# Mutating an antibody Fv against a Deinococcus ABM domain

The binder covers a surface of a Deinococcus ABM domain-containing protein made up of a helical face, a proline-rich loop and the strand that follows it. The binder is an antibody Fv, numbered sequentially along each chain. All structures are predictions, and every effect on binding described here is computed rather than measured.

Target: MKYVLYQEFHSQSDVTPDLREMRSTYIQYPECDFGFVLRSVDHPETFILETHWNAHPVEIPPHFACDKYRFWTFEAL

Starting Fv: VH: QVQLVQSGAEVAKPGTSVKLSCKASGYTFGTPSAQWVKQRPGQGLEWIGTISLVSGRTGYAQKFQGKATLTADKSSKTVYMHLSSLASEDSAVYYCARYIYEDWGVKEYWGQGTSVTVSS VL: DIVMTQSHLSMSTSLGDPVSITCKASQDIGGVLAWYQQKPGQSPRRLIYSASTRSIGVPDRFTGSGAGTDFTFTISSVQAEDLAVYYCQQYYSLPLTFGGGTKLEIK

Modelled complex:
């Protein structure tokens, strides 16, 4: 019913502008409720794009240069 | 109609350079990046690099650092690849690929390819 | 660099039969893998991403599975228009890398 997509990016450069663009695209889908661009306080090379969904998420792969990329889809309980 | 149109075929002498272009049109949401891929005749696909149209940030495979330079013009929705110091191994078809955001998700579009022939 | 290995350079099959193409990554890439189709004389087309998610407009007969290092691409019932070379690609880390390709021949 409710889902959370966590996309994790590792980059030595600030990828926030690219992540804001991805979030802006996601929130245009009616299935996506909202999202956050996060940067780890303890590991500042680590960024999260966290999006919340009322249906199974559509993962948009990164189109920008970053060192590493992973994702997880969670069902909200 | 989403279209990616690449510039026309190039014939160049060794040691010179060429600049290829890839223009996107017909989309409504956005195209945040472009990737470039090389394919020599009868060979597989080689990733060259990527450029963000949002930030201008680039990333290259090590093999193409110093060989390829990616730039973008956000207002014309065009990305460019400059190939320098051309040699016979640079003769290939070069593809541009771009994500296009759409109502039902994201779709990856490819240009028609640009043939580069380096005459020896 | 992450090396993507497709052990079969070519495979031959009959119309209507299933076929599976494999791809092995030189390190754990989770599910951050795509499959591409390139028909003769055409640009590549991404069929699968996230290891198992079909791109928009891709028929249900194309499926992907696997995680970690071992990935499989399956066509459940091969059609004449499926004559192509199929490439896997990891997008887990830079540089992005393709497998060597597997040519599907239809008899």
């Amino acid at each position: 019913m409710k889902y959370v997509l966590y996309q994790e990016f590792h980059s030595q450069s600030d990828v926030t502008p690219d992540l804001r663009e991805m979030r802006s695209t996601y929130i245009q889908y009616p299935e996506c409720d909202f999202g956050f661009v996060l940067r780890s306080v303890d590991h500042p090379e680590t960024f999260i794009l966290e999006t919340h969904w009322n249906a199974h998420p559509v993962e948009i792969p990164p189109h920008f240069a970053c060192d590493k990329y992973r994702f997880w889809t969670f069902e909200a309980l | 109609q989403v279209q990616l149109v690449q510039s026309g075929a190039e014939v160049a002498k060794p040691g010179t350079s060429v600049k290829l272009s890839c223009k996107a049109s017909g989309y409504t949401f956005g195209t945040p990046s472009a990737q470039w891929v090389k394919q020599r005749p009868g060979q597989g696909l080689e990733w060259i690099g990527t450029i963000s149209l949002v930030s201008g940030r680039t990333g290259y495979a090590q093999k193409f650092q110093g060989k390829a330079t990616l730039t973008a013009d956000k207002s014309s929705k065009t990305v460019y690849m400059h190939l320098s110091s051309l040699a016979s191994e640079d003769s290939a078809v070069y593809y541009c690929a771009r994500y296009i955001y759409e109502d039902w998700g994201v779709k990856e579009y490819w240009g028609q390819g640009t043939s580069v022939t380096v005459s020896s | 660099d992450i090396v993507m290995t497709q052990s079969h350079l070519s495979m031959s099959t009959s119309l209507g039969d299933p076929v599976s193409i494999t791809c092995k990554a030189s390190q754990d890439i989770g599910g951050v893998l795509a499959w591409y189709q390139q028909k003769p004389g055409q640009s590549p087309r991404r069929l699968i991403y996230s290891a198992s998610t079909r791109s928009i407009g891709v028929p249900d007969r194309f499926t992907g599975s696997g995680a970690g290092t071992d990935f499989t691409f399956t066509i459940s019932s091969v059609q004449a228009e499926d004559l192509a070379v199929y490439y896997c690609q990891q997008y887990y880390s830079l540089p992005l890398t393709f497998g060597g390709g597997t040519k599907l021949e239809i008899k």

Each variant is built on and compared with the reference, the best design so far.

## 1. Heavy Trp104

The mutation is heavy tryptophan 104 to leucine, in CDR-H3, where the indole only grazes target Tyr29. The modelled interface deteriorates, and the variant has no reliable pose. So faint a contact does not explain the loss; the large ring may help shape the loop.

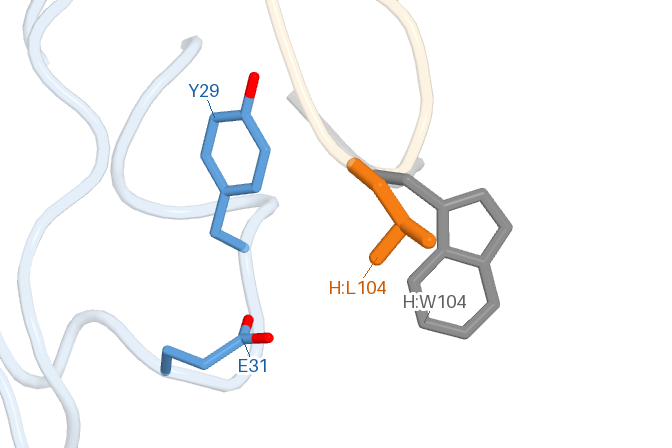
Heavy tryptophan 104 to leucine near target Tyr29 and Glu31, with the old side chain gray, the new one orange and the target's residues blue. In every panel, a dashed line is a polar contact in that particular model; only those that persist from model to model count as bonds in the text.

## 2. Heavy Tyr99

Heavy Tyr99 in CDR-H3 rests against Pro61 and His63 of the target's proline-rich loop. With tyrosine 99 to phenylalanine, the modelled interface deteriorates sharply and the pose becomes uncertain. Only the hydroxyl is removed, so it probably matters, although it makes no evident hydrogen bond to the target.

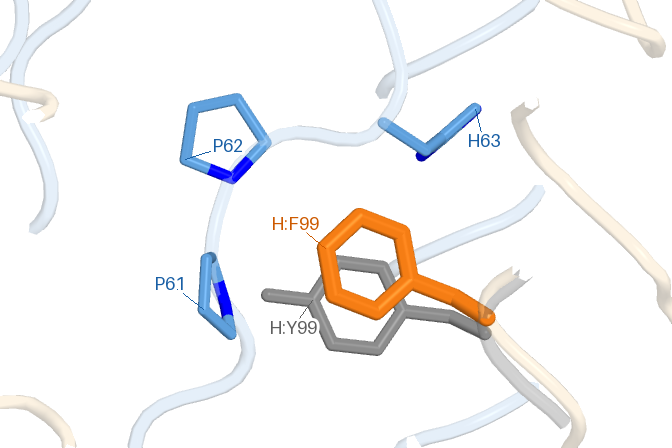
Heavy tyrosine 99 to phenylalanine beside target Pro61, Pro62 and His63.

## 3. Heavy Glu102 and light Ser50

This variant pairs heavy glutamate 102 to arginine with light serine 50 to tyrosine. The glutamate's backbone hydrogen-bonds to target Tyr29, while the serine, in CDR-L2, bonds to target Glu59 and touches Phe71. The modelled interface deteriorates greatly, leaving no dependable placement. Either the charge reversal or the added bulk could be responsible.

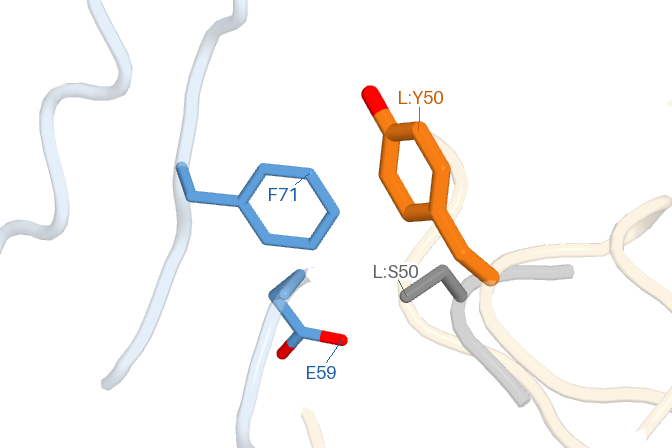
Light serine 50 to tyrosine beside target Glu59 and Phe71.

## 4. Heavy Ser33

In CDR-H1, heavy Ser33 lies against target His63 and hydrogen-bonds to its backbone. Serine 33 to threonine makes the modelled interface deteriorate markedly, and the complex is no longer predicted with confidence. The hydroxyl is retained, which suggests there is little room for an extra methyl group.

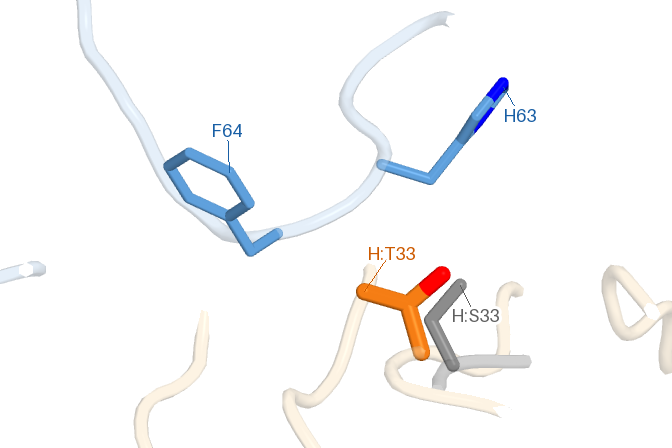
Heavy serine 33 to threonine beside target His63 and Phe64.

## 5. Light Tyr91

Light tyrosine 91 to serine replaces a CDR-L3 ring that contacts target Pro61, Pro62 and Tyr69. A large deterioration of the modelled interface follows, with no trustworthy pose. Aromatic faces pack well against prolines, and serine is probably too short to fill the space.

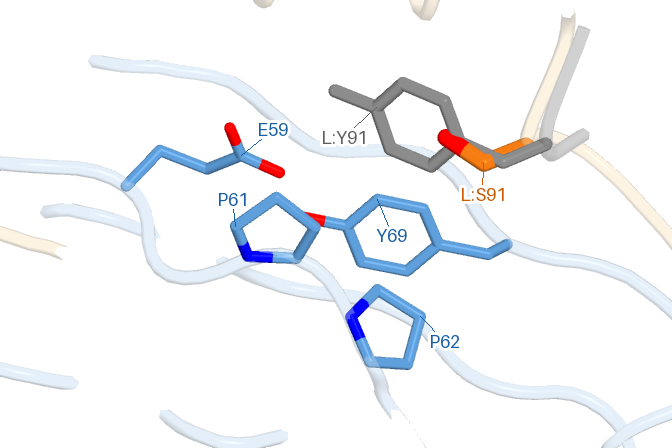
Light tyrosine 91 to serine, laid onto the reference pose, with target Glu59, Pro61, Pro62 and Tyr69.

## 6. Heavy Ser55 and light Val32

Heavy serine 55 to arginine comes with light valine 32 to tyrosine. The serine, in CDR-H2, hydrogen-bonds to target Asp18; the valine, in CDR-L1, sits against target Tyr69 and Phe71. The modelled interface deteriorates severely and the docking is unresolved. Both replacements are much larger, so crowding at either site is plausible.

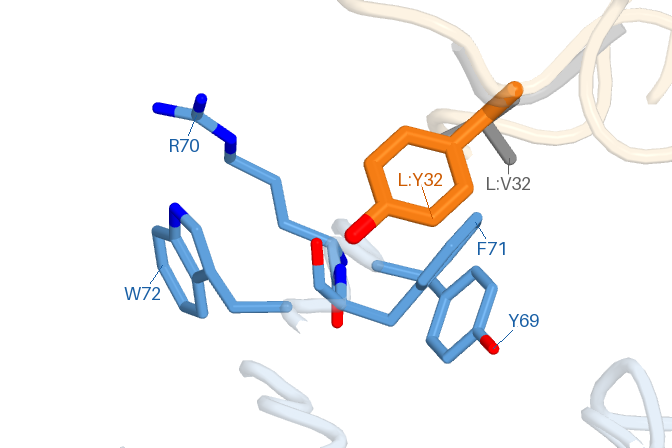
Light valine 32 to tyrosine, laid onto the reference pose, with target Tyr69, Arg70, Phe71 and Trp72.

## 7. Heavy Ser55 and light Ser50

Here the mutations are heavy serine 55 to asparagine and light serine 50 to asparagine, at hydrogen-bond partners of target Asp18 and Glu59, respectively. The modelled interface deteriorates steeply, and no firm pose emerges. An amide can also donate to a carboxylate, but its reach and geometry may be unsuitable at one or both sites.

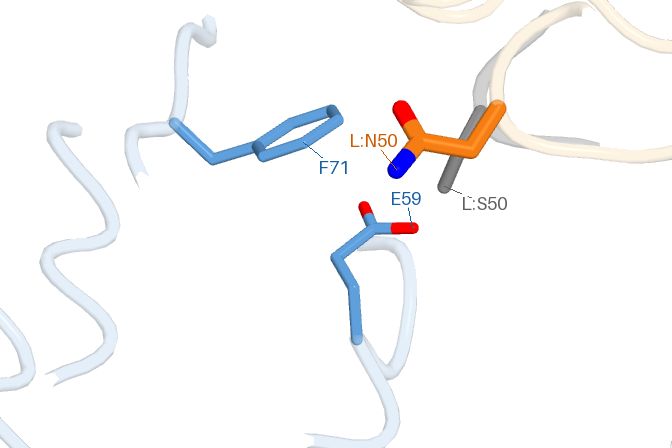
Light serine 50 to asparagine, laid onto the reference pose, with target Glu59 and Phe71.

## 8. Heavy Arg57 and Tyr101

Heavy arginine 57 to tyrosine is combined with heavy tyrosine 101 to tryptophan. Arg57 hydrogen-bonds to target Ser13 and the Ala65 backbone, and Tyr101 leans on target Thr25 and Ile60. Together they make the modelled interface deteriorate greatly, with the placement in doubt. Lost hydrogen bonds and a wider ring are both possible causes.

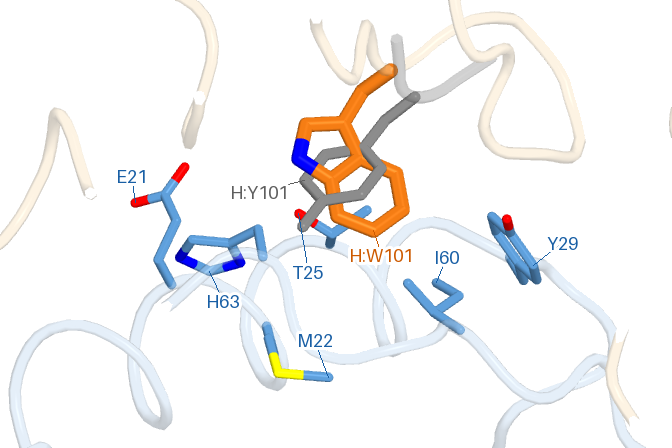
Heavy tyrosine 101 to tryptophan among target Glu21, Met22, Thr25, Tyr29, Ile60 and His63.

## 9. Heavy Tyr99

Heavy tyrosine 99 to tryptophan enlarges the ring next to target Pro61 and His63. The modelled interface deteriorates sharply, without a credible pose. Taken with phenylalanine, this suggests that the site needs tyrosine's particular shape and polar tip.

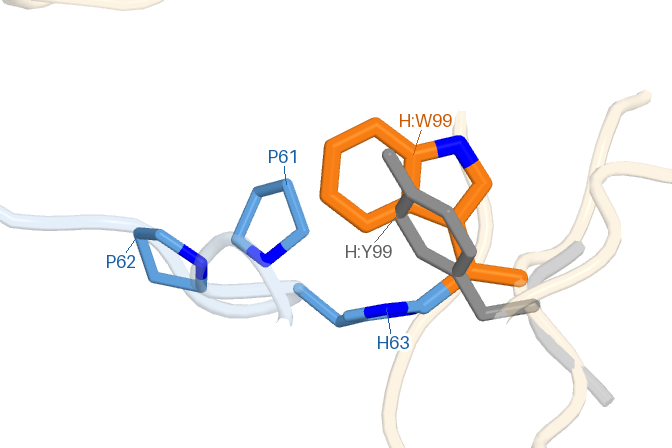
Heavy tyrosine 99 to tryptophan beside target Pro61, Pro62 and His63.

## 10. Heavy Ser33

Heavy serine 33 to lysine puts a long, charged side chain where the hydroxyl meets the backbone of target His63. The deterioration in the modelled interface is large, and the pose is unreliable. As with threonine, lack of space is the likely reason.

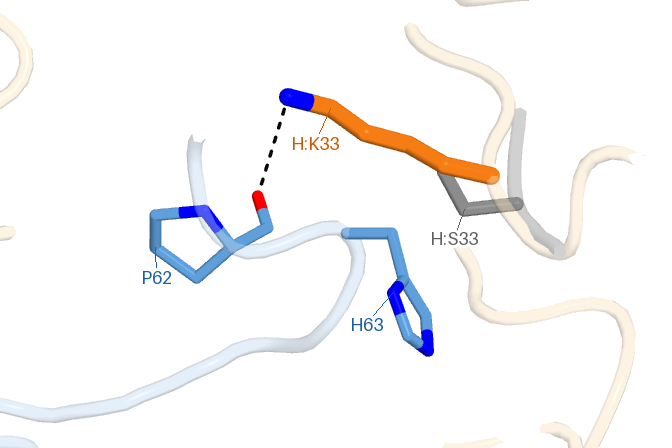
Heavy serine 33 to lysine beside target Pro62 and His63.

## 11. Heavy Tyr99

Heavy tyrosine 99 to histidine offers target Pro61 and His63 a smaller, polar ring. The modelled interface deteriorates, though less than with phenylalanine or tryptophan, and the pose remains uncertain. Histidine may preserve some of tyrosine's polar character while lacking its reach.

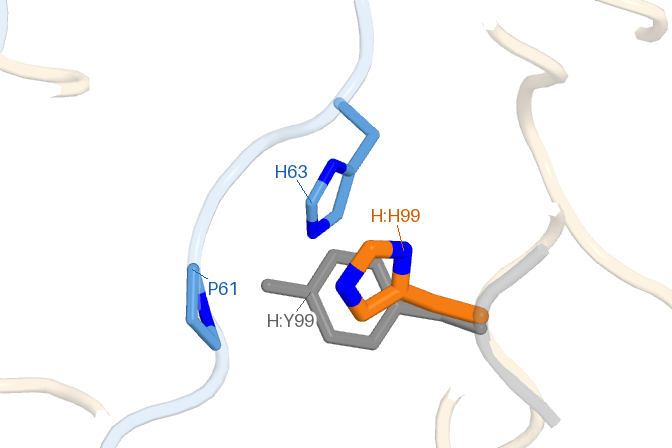
Heavy tyrosine 99 to histidine beside target Pro61 and His63.

## 12. Heavy Ser55 and light Val32

Heavy serine 55 to tyrosine alters a hydrogen-bond partner of target Asp18, and light valine 32 to asparagine alters the contact with target Tyr69 and Phe71. The modelled interface deteriorates heavily, and no convincing arrangement is found. The ring may be too bulky, or the amide too polar for its aromatic neighbours; the pair cannot tell us which.

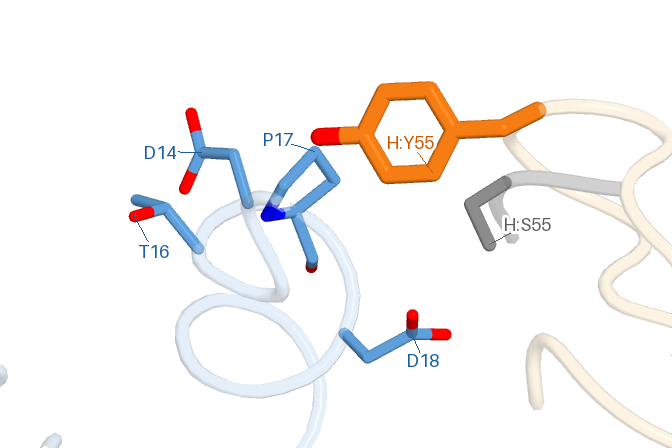
Heavy serine 55 to tyrosine, laid onto the reference pose, with target Asp14, Thr16, Pro17 and Asp18.

## 13. Heavy Ser52

Heavy Ser52 in CDR-H2 also hydrogen-bonds to target Asp18. On changing serine 52 to valine, the modelled interface deteriorates greatly and the pose loses its certainty. Valine has no side-chain donor, so it probably leaves the carboxylate facing a nonpolar group.

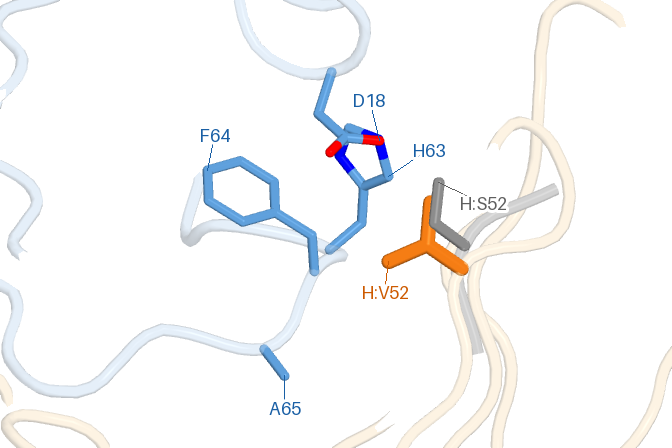
Heavy serine 52 to valine near target Asp18, His63, Phe64 and Ala65.

## 14. Heavy Pro32 and light Leu94

This variant carries heavy proline 32 to leucine and light leucine 94 to serine. The proline, in CDR-H1, touches target His63; the original leucine, in CDR-L3, covers target Ala65 and Cys66. The modelled interface improves greatly, and the variant becomes the reference.

Heavy Leu32 keeps the His63 contact and also reaches Glu21 on the target helix. Light Ser94 trades the old packing for a backbone-to-backbone hydrogen bond with target Asp67. Elsewhere, heavy Thr50 leaves target Ala65 and light Tyr92 leaves target Lys68. The leucine may fill a gap between helix and loop, and the serine may let CDR-L3 settle against the strand, but neither can be credited alone.

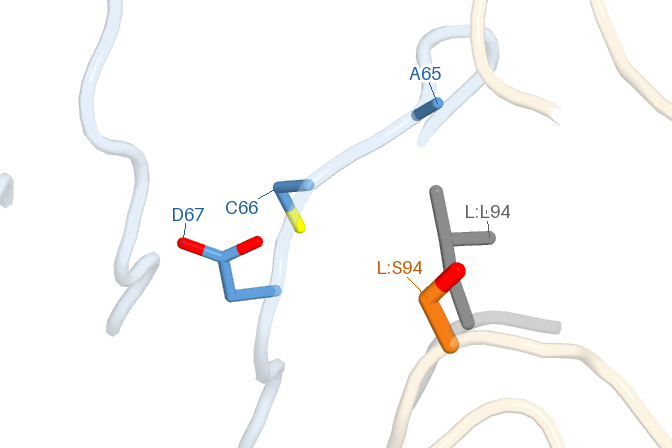
Light leucine 94 to serine beside target Ala65, Cys66 and Asp67.

## 15. Heavy Thr31

Heavy threonine 31 to aspartate changes a CDR-H1 residue with no persistent target contact. The modelled interface improves, so the aspartate joins the previous two mutations in the reference. It makes no lasting contact either, and heavy Val54 loses touch with target Pro17. The contacts do not account for the gain, which may come indirectly through loop shape or charge.

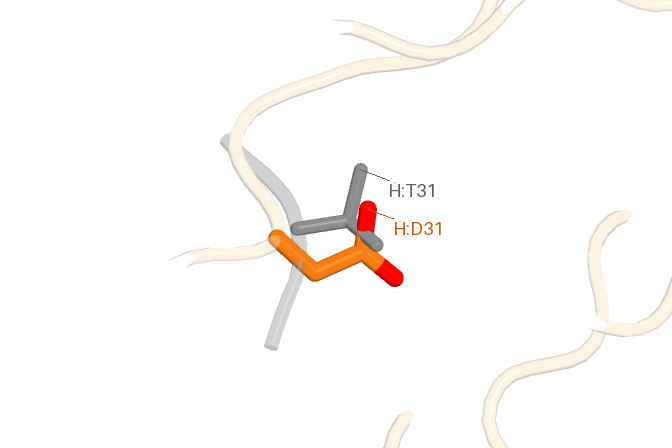
Heavy threonine 31 to aspartate, with no target residue close enough to be drawn.

## 16. Heavy Ser52 and light Tyr92

Heavy serine 52 to leucine accompanies light tyrosine 92 to leucine. The serine bonds to target Asp18, while the tyrosine pairs its backbone with target Tyr69 and lies along Arg70. The modelled interface deteriorates severely, with no secure pose. Losing the serine hydroxyl could suffice, as valine suggested, so the part played by light Leu92 is unknown.

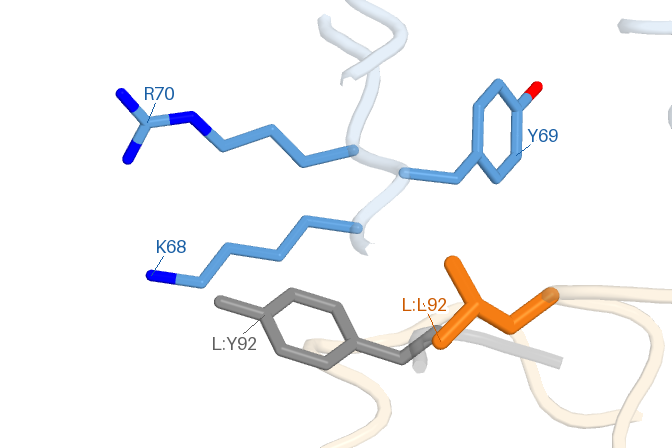
Light tyrosine 92 to leucine beside target Lys68, Tyr69 and Arg70.

## 17. Heavy Val54

Heavy valine 54 to asparagine replaces a CDR-H2 side chain nestled against target Asp18 and Glu21. The modelled interface deteriorates markedly. The asparagine only brushes Glu21. Heavy Arg57 leaves target Ser13 and forms a salt bridge with Asp18, and light Ser50 regains contact with target Phe71. These gains apparently do not make up for valine's close fit against the helix.

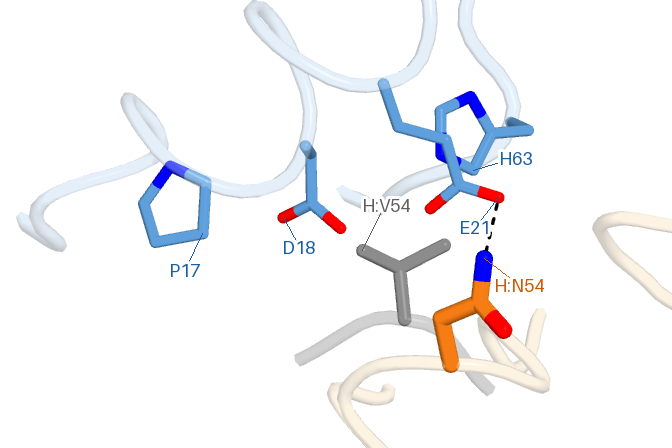
Heavy valine 54 to asparagine near target Pro17, Asp18, Glu21 and His63.

## 18. Light Ser50

Light serine 50 to histidine changes a hydrogen-bond donor to target Glu59. The modelled interface deteriorates sharply, and the binder cannot be placed with confidence. This site seems to need a short donor, consistent with the paired variants carrying tyrosine or asparagine here.

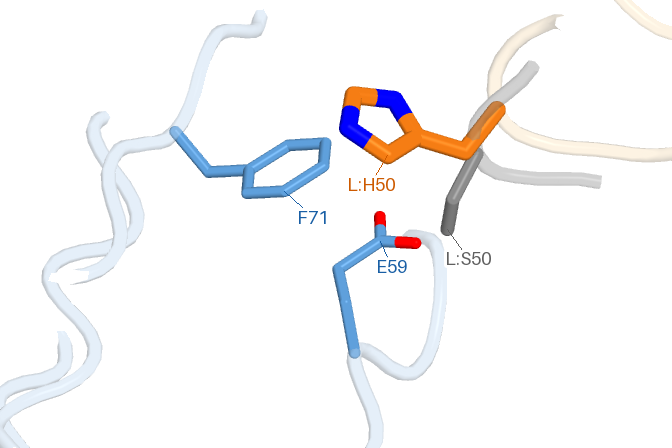
Light serine 50 to histidine beside target Glu59 and Phe71.

## The best design

The best design is variant 15, carrying heavy threonine 31 to aspartate, heavy proline 32 to leucine and light leucine 94 to serine. Its modelled interface is confidently predicted and greatly improved over the start.

Final Fv: VH: QVQLVQSGAEVAKPGTSVKLSCKASGYTFGDLSAQWVKQRPGQGLEWIGTISLVSGRTGYAQKFQGKATLTADKSSKTVYMHLSSLASEDSAVYYCARYIYEDWGVKEYWGQGTSVTVSS VL: DIVMTQSHLSMSTSLGDPVSITCKASQDIGGVLAWYQQKPGQSPRRLIYSASTRSIGVPDRFTGSGAGTDFTFTISSVQAEDLAVYYCQQYYSSPLTFGGGTKLEIK

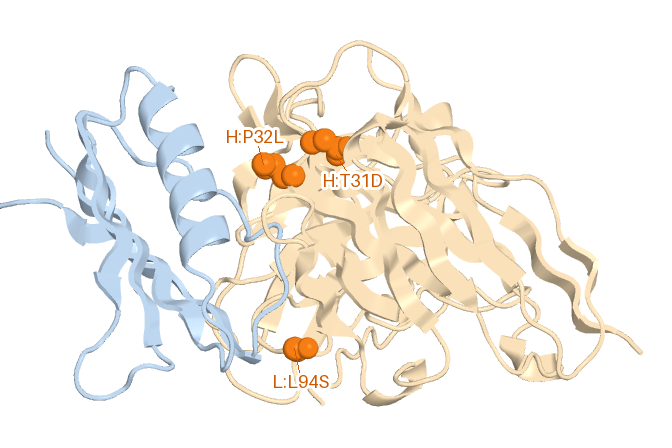
The whole final complex, with the target pale blue, the binder pale orange and the side chains that differ from the start as orange spheres.

## What this target wants

At the target's proline-rich loop, the predictions favor tyrosines at heavy 99 and light 91 against Pro61, and a small serine at heavy 33 for the His63 backbone. At the acidic residues, they favor short hydroxyl donors: heavy Ser52 for Asp18 and light Ser50 for Glu59. Heavy Ser55 also bonds to Asp18, but is changed only in pairs.

Along the target helix, the preferred design has nonpolar heavy Val54 and Leu32 against Glu21, with heavy Tyr101 at Thr25 and Gln28, and heavy Trp104 at Tyr29 and Pro30. Along the strand, light Tyr92 and Ser94 pair backbones with target Tyr69 and Asp67, while light Val32 meets Tyr69 and Phe71. Heavy Leu32 and light Ser94 are supported as a pair, and heavy Asp31 helps without a steady contact.

The predictions argue against enlarging heavy Ser33, heavy Ser52 or light Ser50, exchanging heavy Tyr99 for another ring, shrinking light Tyr91 or heavy Trp104, and putting an amide in place of heavy Val54.